Designing a minibinder for archaeal Spt5

The target is the archaeal transcription elongation factor Spt5.

Target sequence: MIFSYRVTSGQEHIVLDMLVNKIKKAPEGISAVFLFPDVKGYIFVEVLDLATARKLSQGIPHVKGVLPKDVNIEEIVSMAEARAQVITVAKGDQVEFTSGPFKGERAKVIRVDETKDTITIELTEVAVPVPITTKSNTVKLIRRADEA

Starting binder: QNRLRLRVVIVGNFGPPLLFLLSSEDVDDDAEFFGNGVEFDVEFDDVEDLREFLREFEAFREAERNGSGSDKRAFERFRKFASLLLRIRRRRRQ

All structures and effects described here come from computation, so they are plausible predictions that no experiment has checked.

Would V11T, R51Y and R65Y make the binder grip the target any differently from the parent sequence, meaning the best design so far?

Prediction: Yes, more weakly. In the parent, V11 on the binder's first strand lies against target I23 and S31, while R51 and R65 on its second helix form salt bridges with target E74 and E46. Threonine adds polarity, and tyrosine cannot supply arginine's charge. The variant has no reliable modelled placement, so the cause stays uncertain.

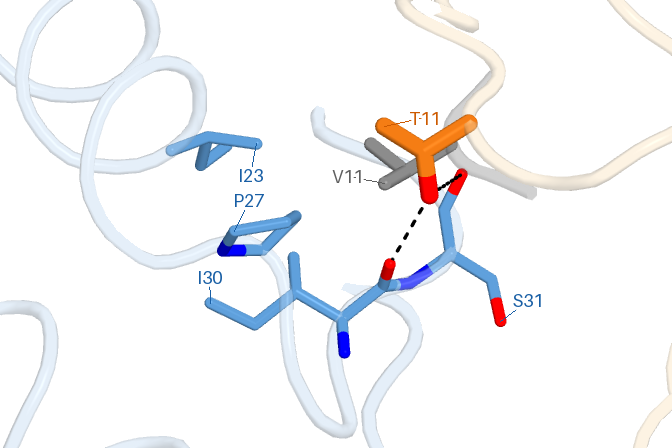
V11T near target I23, P27, I30 and S31, with the old side chain gray, the new one orange and target residues blue. In every panel, a dashed line is a polar contact in that particular model; the text goes by what most predictions agree on, which may be fewer bonds.

Can I order R7K, L50Y, L54V and R55E without worrying about losing binding?

Prediction: No, binding likely drops sharply. The parent's R7 pairs with target D17, L50 and L54 cover target F36 and I73, and R55 pairs with target E74. Glutamate at 55 could turn attraction into repulsion, but again the model cannot place the binder with confidence.

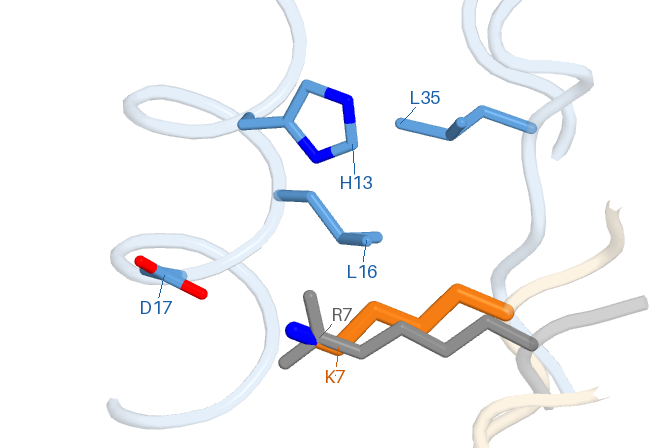
R7K near target H13, L16, D17 and L35.

If the L6A variant were built, would it beat the parent sequence?

Prediction: Most likely, yes. On the first strand, leucine touches target F34 and F36, whereas alanine touches only F36. Binder F53 and L54 now reach target F34, suggesting that the smaller side chain lets the second helix settle against this aromatic patch. L6A is carried forward.

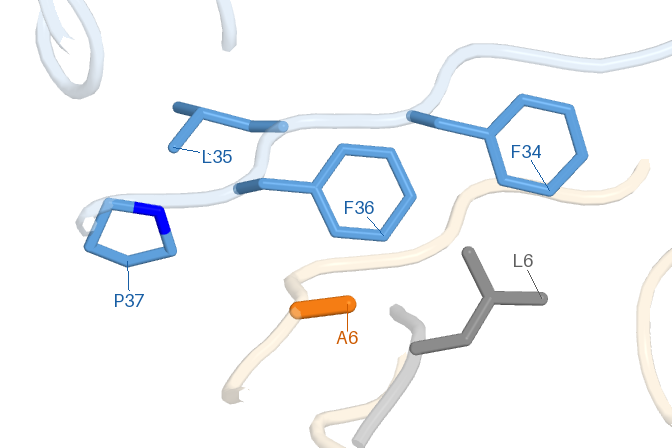
L6A near target F34, L35, F36 and P37.

Quick sanity check on E43L, V47A and R61I: gain, loss, or wash?

Prediction: Gain. On the third strand, L43 grazes target E114, where glutamate had no stable contact. A47 stays against target E81. I61 gives up arginine's hydrogen bond to target S31 but still touches it, and binder F57 gains contact with target S31 and E46. A snugger helix may outweigh the loss of R7's salt bridge to target D17. All three substitutions are kept, with no way to divide the credit.

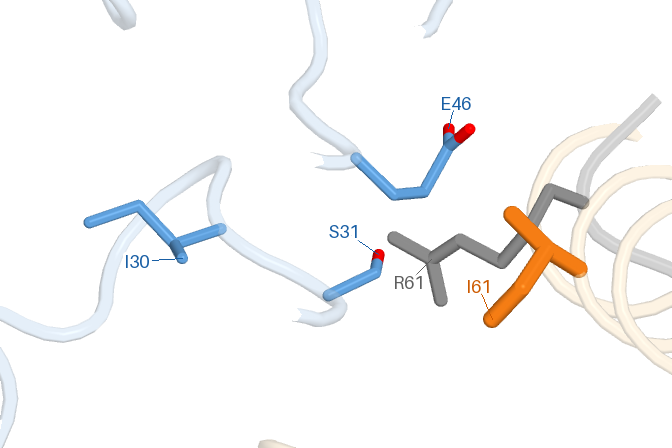
R61I near target I30, S31 and E46.

Would R5K, A6Y, D41Y and R92N make the binder better?

Prediction: Probably not; it looks much worse. Binder R5 forms salt bridges with target D38 and D117, and lysine keeps neither despite its charge. Y6 puts bulk back against target F34, which binder F57 no longer reaches. Positions 41 and 92 have little contact either way, so lost charge pairing and crowding are the likelier causes.

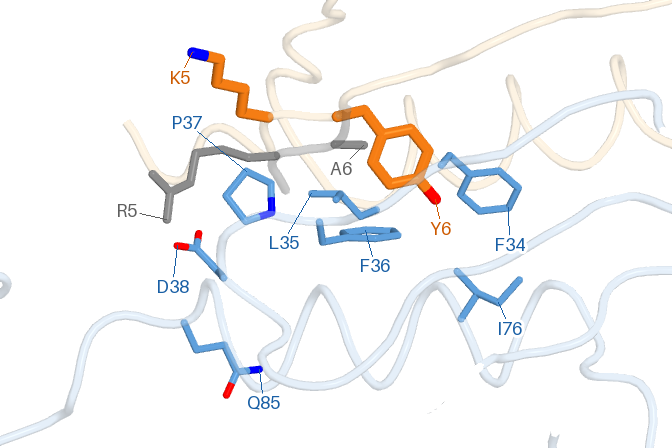
R5K and A6Y near target F34, F36, P37 and D38.

Would L4I, G15A, G35P and V42I change how the binder holds the target?

Prediction: Yes, it should bind more strongly. On the first strand, L4 touches target A80 and A84, while I4 touches A80 and the aromatic F36. The other positions make no lasting target contact, though replacing glycines may stiffen the fold and isoleucine suits a strand. All four enter the parent sequence together.

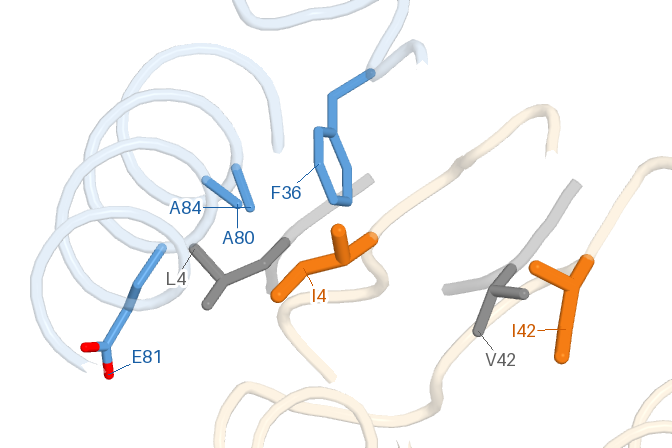
L4I and V42I, shown with target F36, A80, E81 and A84.

Can I order R3K without putting binding at risk?

Prediction: Yes, binding should hold steady. In the binder's opening loop, lysine keeps arginine's salt bridge to target E114 and also rests against that residue. Either positive side chain seems to serve, and the parent is unchanged.

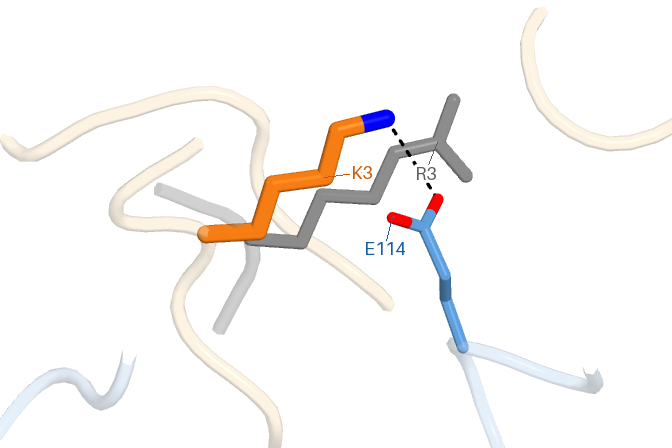
R3K near target E114.

Would a variant built with R3K, R55M and F57W outperform the parent sequence?

Prediction: Probably not; they'd be even. K3 again pairs with target E114. W57 covers the same target residues as phenylalanine, S31, A32, F34 and E46, and adds a hydrogen bond to E46. M55 loses the salt bridge to target E74 and only brushes I73. These effects may cancel or may each be small, and the parent stays.

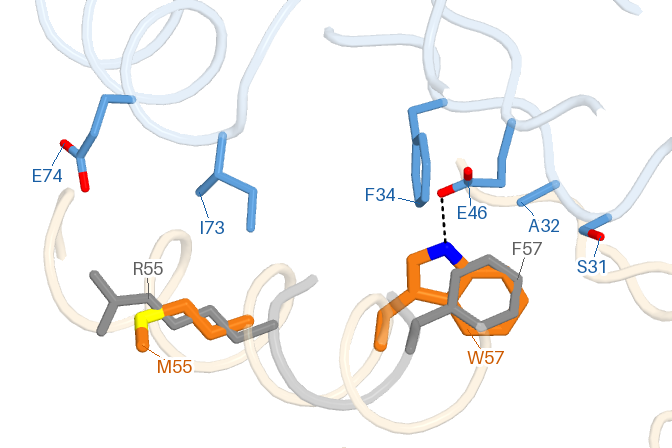
F57W and R55M near target S31, A32, F34, E46, I73 and E74.

Are R7E, V9A and I61L a gain, a loss, or a wash?

Prediction: Loss. Binder positions 7 and 9 keep their backbone hydrogen bonds to target L35 and V33, but their side chains fit differently. E7 leaves target L16 for H13 and L35, and A9 loses valine's hydrophobic contact with target V20 and V33. L61 touches the same residues as isoleucine. Backbone pairing alone appears insufficient to preserve the fit.

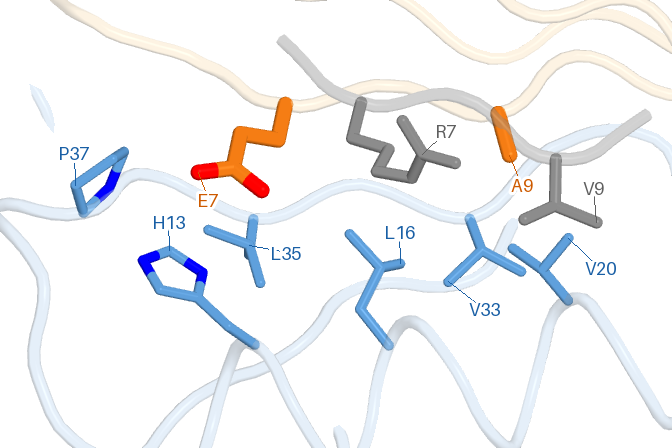
R7E and V9A near target H13, L16, V20, V33 and L35.

Would E39A, A47G, L50H and E58Y improve the binder?

Prediction: Probably not; it looks far worse. A39 removes a negative charge near target D17, and Y58 removes one near target E46, both seemingly helpful. However, H50 puts a polar ring among hydrophobic target F36, I76 and V77, and G47 may loosen the second helix despite a backbone hydrogen bond to target E81. Binder L54 also loses target I76, consistent with a disturbed helix.

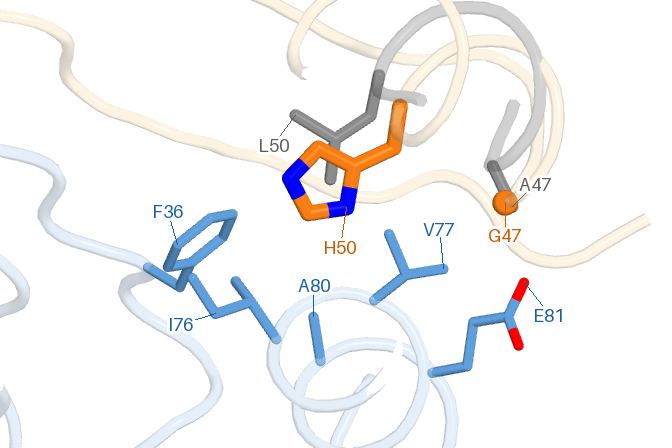
L50H and A47G near target F36, I76, V77, A80 and E81.

Would N2P, R3K and I10L leave the binder binding any differently?

Prediction: Yes, more strongly. N2 only skims target A84 and Q85, whereas proline nestles against both and V86, perhaps steadying the opening loop. K3 keeps the bridge to target E114, and position 10 remains marginal. Binder R5 gains a hydrogen bond to target E114's backbone, and binder D30 pairs with target K116. Since R3K alone looks neutral, proline is a plausible but unproven contributor. All three are carried forward.

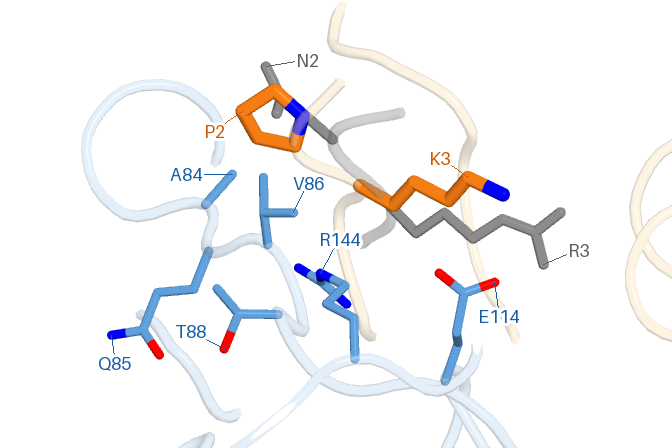
R3K and N2P near target A84, Q85, V86 and E114.

Is it safe for binding to order R5Q, A6L, R55I and R65Y?

Prediction: No, binding likely falls a long way. Q5 touches only target P37, giving up arginine's salt bridges to D38 and D117 and its hydrogen bond to E114. I55 and Y65 forfeit bridges to target E74 and E46. L6 returns to target F34, undoing a substitution that is favorable on its own. Lost charge pairing and renewed crowding probably add up.

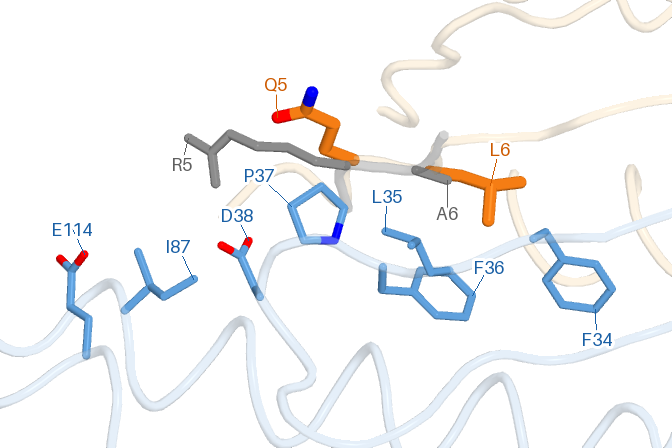
R5Q and A6L near target F34, F36, P37, D38 and E114.

Assuming R7W, F34L, L50F and I61F were built together, would the variant beat the parent sequence?

Prediction: Probably not; it would fall far short. On the binder's second strand, F34L keeps target V20 but loses I23 and K24. W7 and F61 add bulk without new partners. F50 reaches further, to target I76 and A80, yet binder I4 loses target F36 and K3 loses its salt bridge. The larger rings may displace their neighbors.

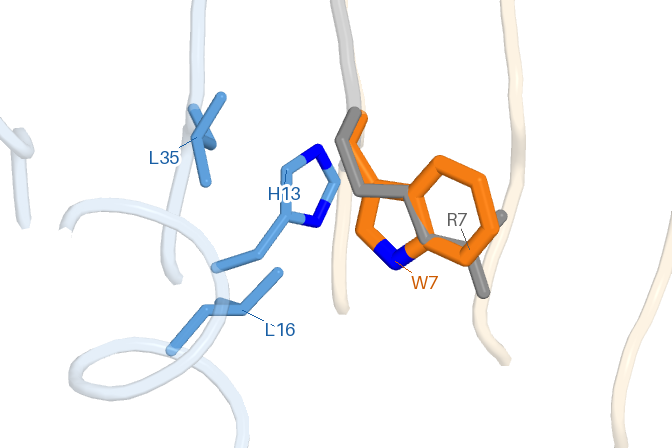
R7W near target H13, L16 and L35.

Quick check on R7K, F20E and E39I: gain, loss, or wash?

Prediction: Wash. K7 keeps arginine's contact with target L16 and the backbone bond to L35. Binder position 20 stays off the interface. I39 removes the negative charge near target D17 and touches target V20, but binder F34 loses V20, possibly an even trade. The parent is retained.

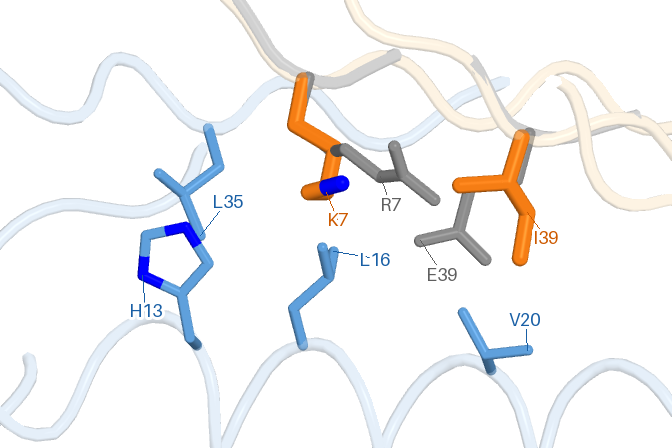
R7K and E39I near target H13, L16, V20 and L35.

Would P2L, D30W and F57V make for a better binder?

Prediction: Probably not; it looks worse. L2 keeps target A84 and Q85 but loses V86. W30 drops the salt bridge to target K116, and V57 has no stable contact where the aromatic ring spanned target S31, A32, F34 and E46. Any of these losses could contribute.

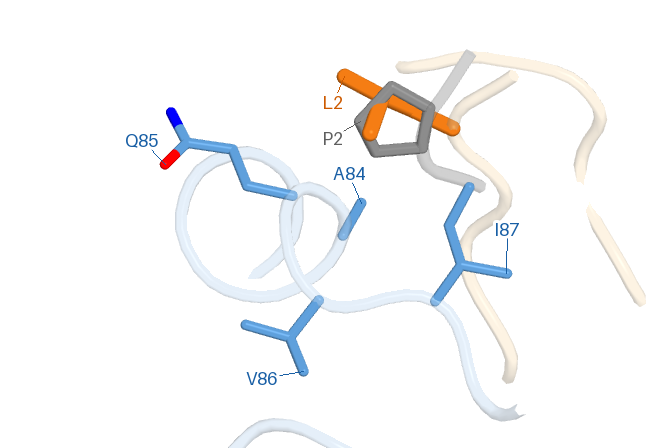
P2L near target A84, Q85, V86 and I87.

Would F57V alone bind any differently from the parent sequence?

Prediction: Yes, more weakly. Valine only grazes target F34 and leaves S31, A32 and E46. This isolates position 57 and, with tryptophan tolerated earlier, suggests that the site needs a large side chain, probably aromatic.

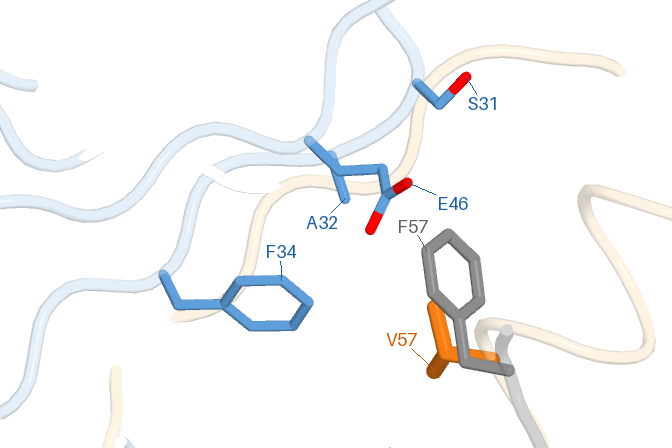
F57V near target S31, A32, F34 and E46.

The best design overall carries N2P, R3K, L4I, L6A, I10L, G15A, G35P, V42I, E43L, V47A and R61I. It is predicted to bind far better than the starting binder, with a confidently modelled interface.

Final binder: QPKIRARVVLVGNFAPPLLFLLSSEDVDDDAEFFPNGVEFDILFDDAEDLREFLREFEAFIEAERNGSGSDKRAFERFRKFASLLLRIRRRRRQ

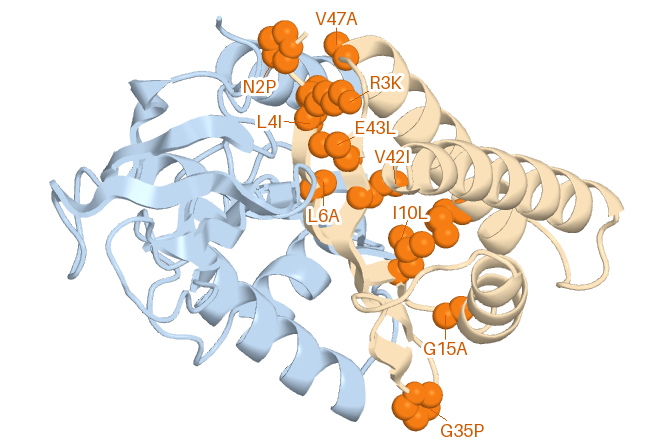
The final complex, with the target pale blue, the binder pale orange and side chains that differ from the start as orange spheres.

The predictions favor a first strand that pairs through the backbone at binder positions 7, 9 and 11 with target L35, V33 and S31, with valines at 9 and 11 covering target V20 and I23. The clearest side-chain preferences, each tested alone, are a small residue at binder position 6 beside target F36 and a large ring at 57 over target S31, A32, F34 and E46.

Evidence from combined substitutions also favors proline at binder position 2, phenylalanine at 34, and aliphatic side chains at 4, 50, 54 and 61. The target's acidic residues appear to suit arginine at 5 for D38 and D117, either lysine or arginine at 3 for E114, and arginines at 51, 55 and 65 for E74 and E46, although the bridge from 55 may be dispensable. The predictions argue against bulk at 6, shrinking 9 or 57, replacing R5 even with lysine, and putting polar or bulky rings at 50.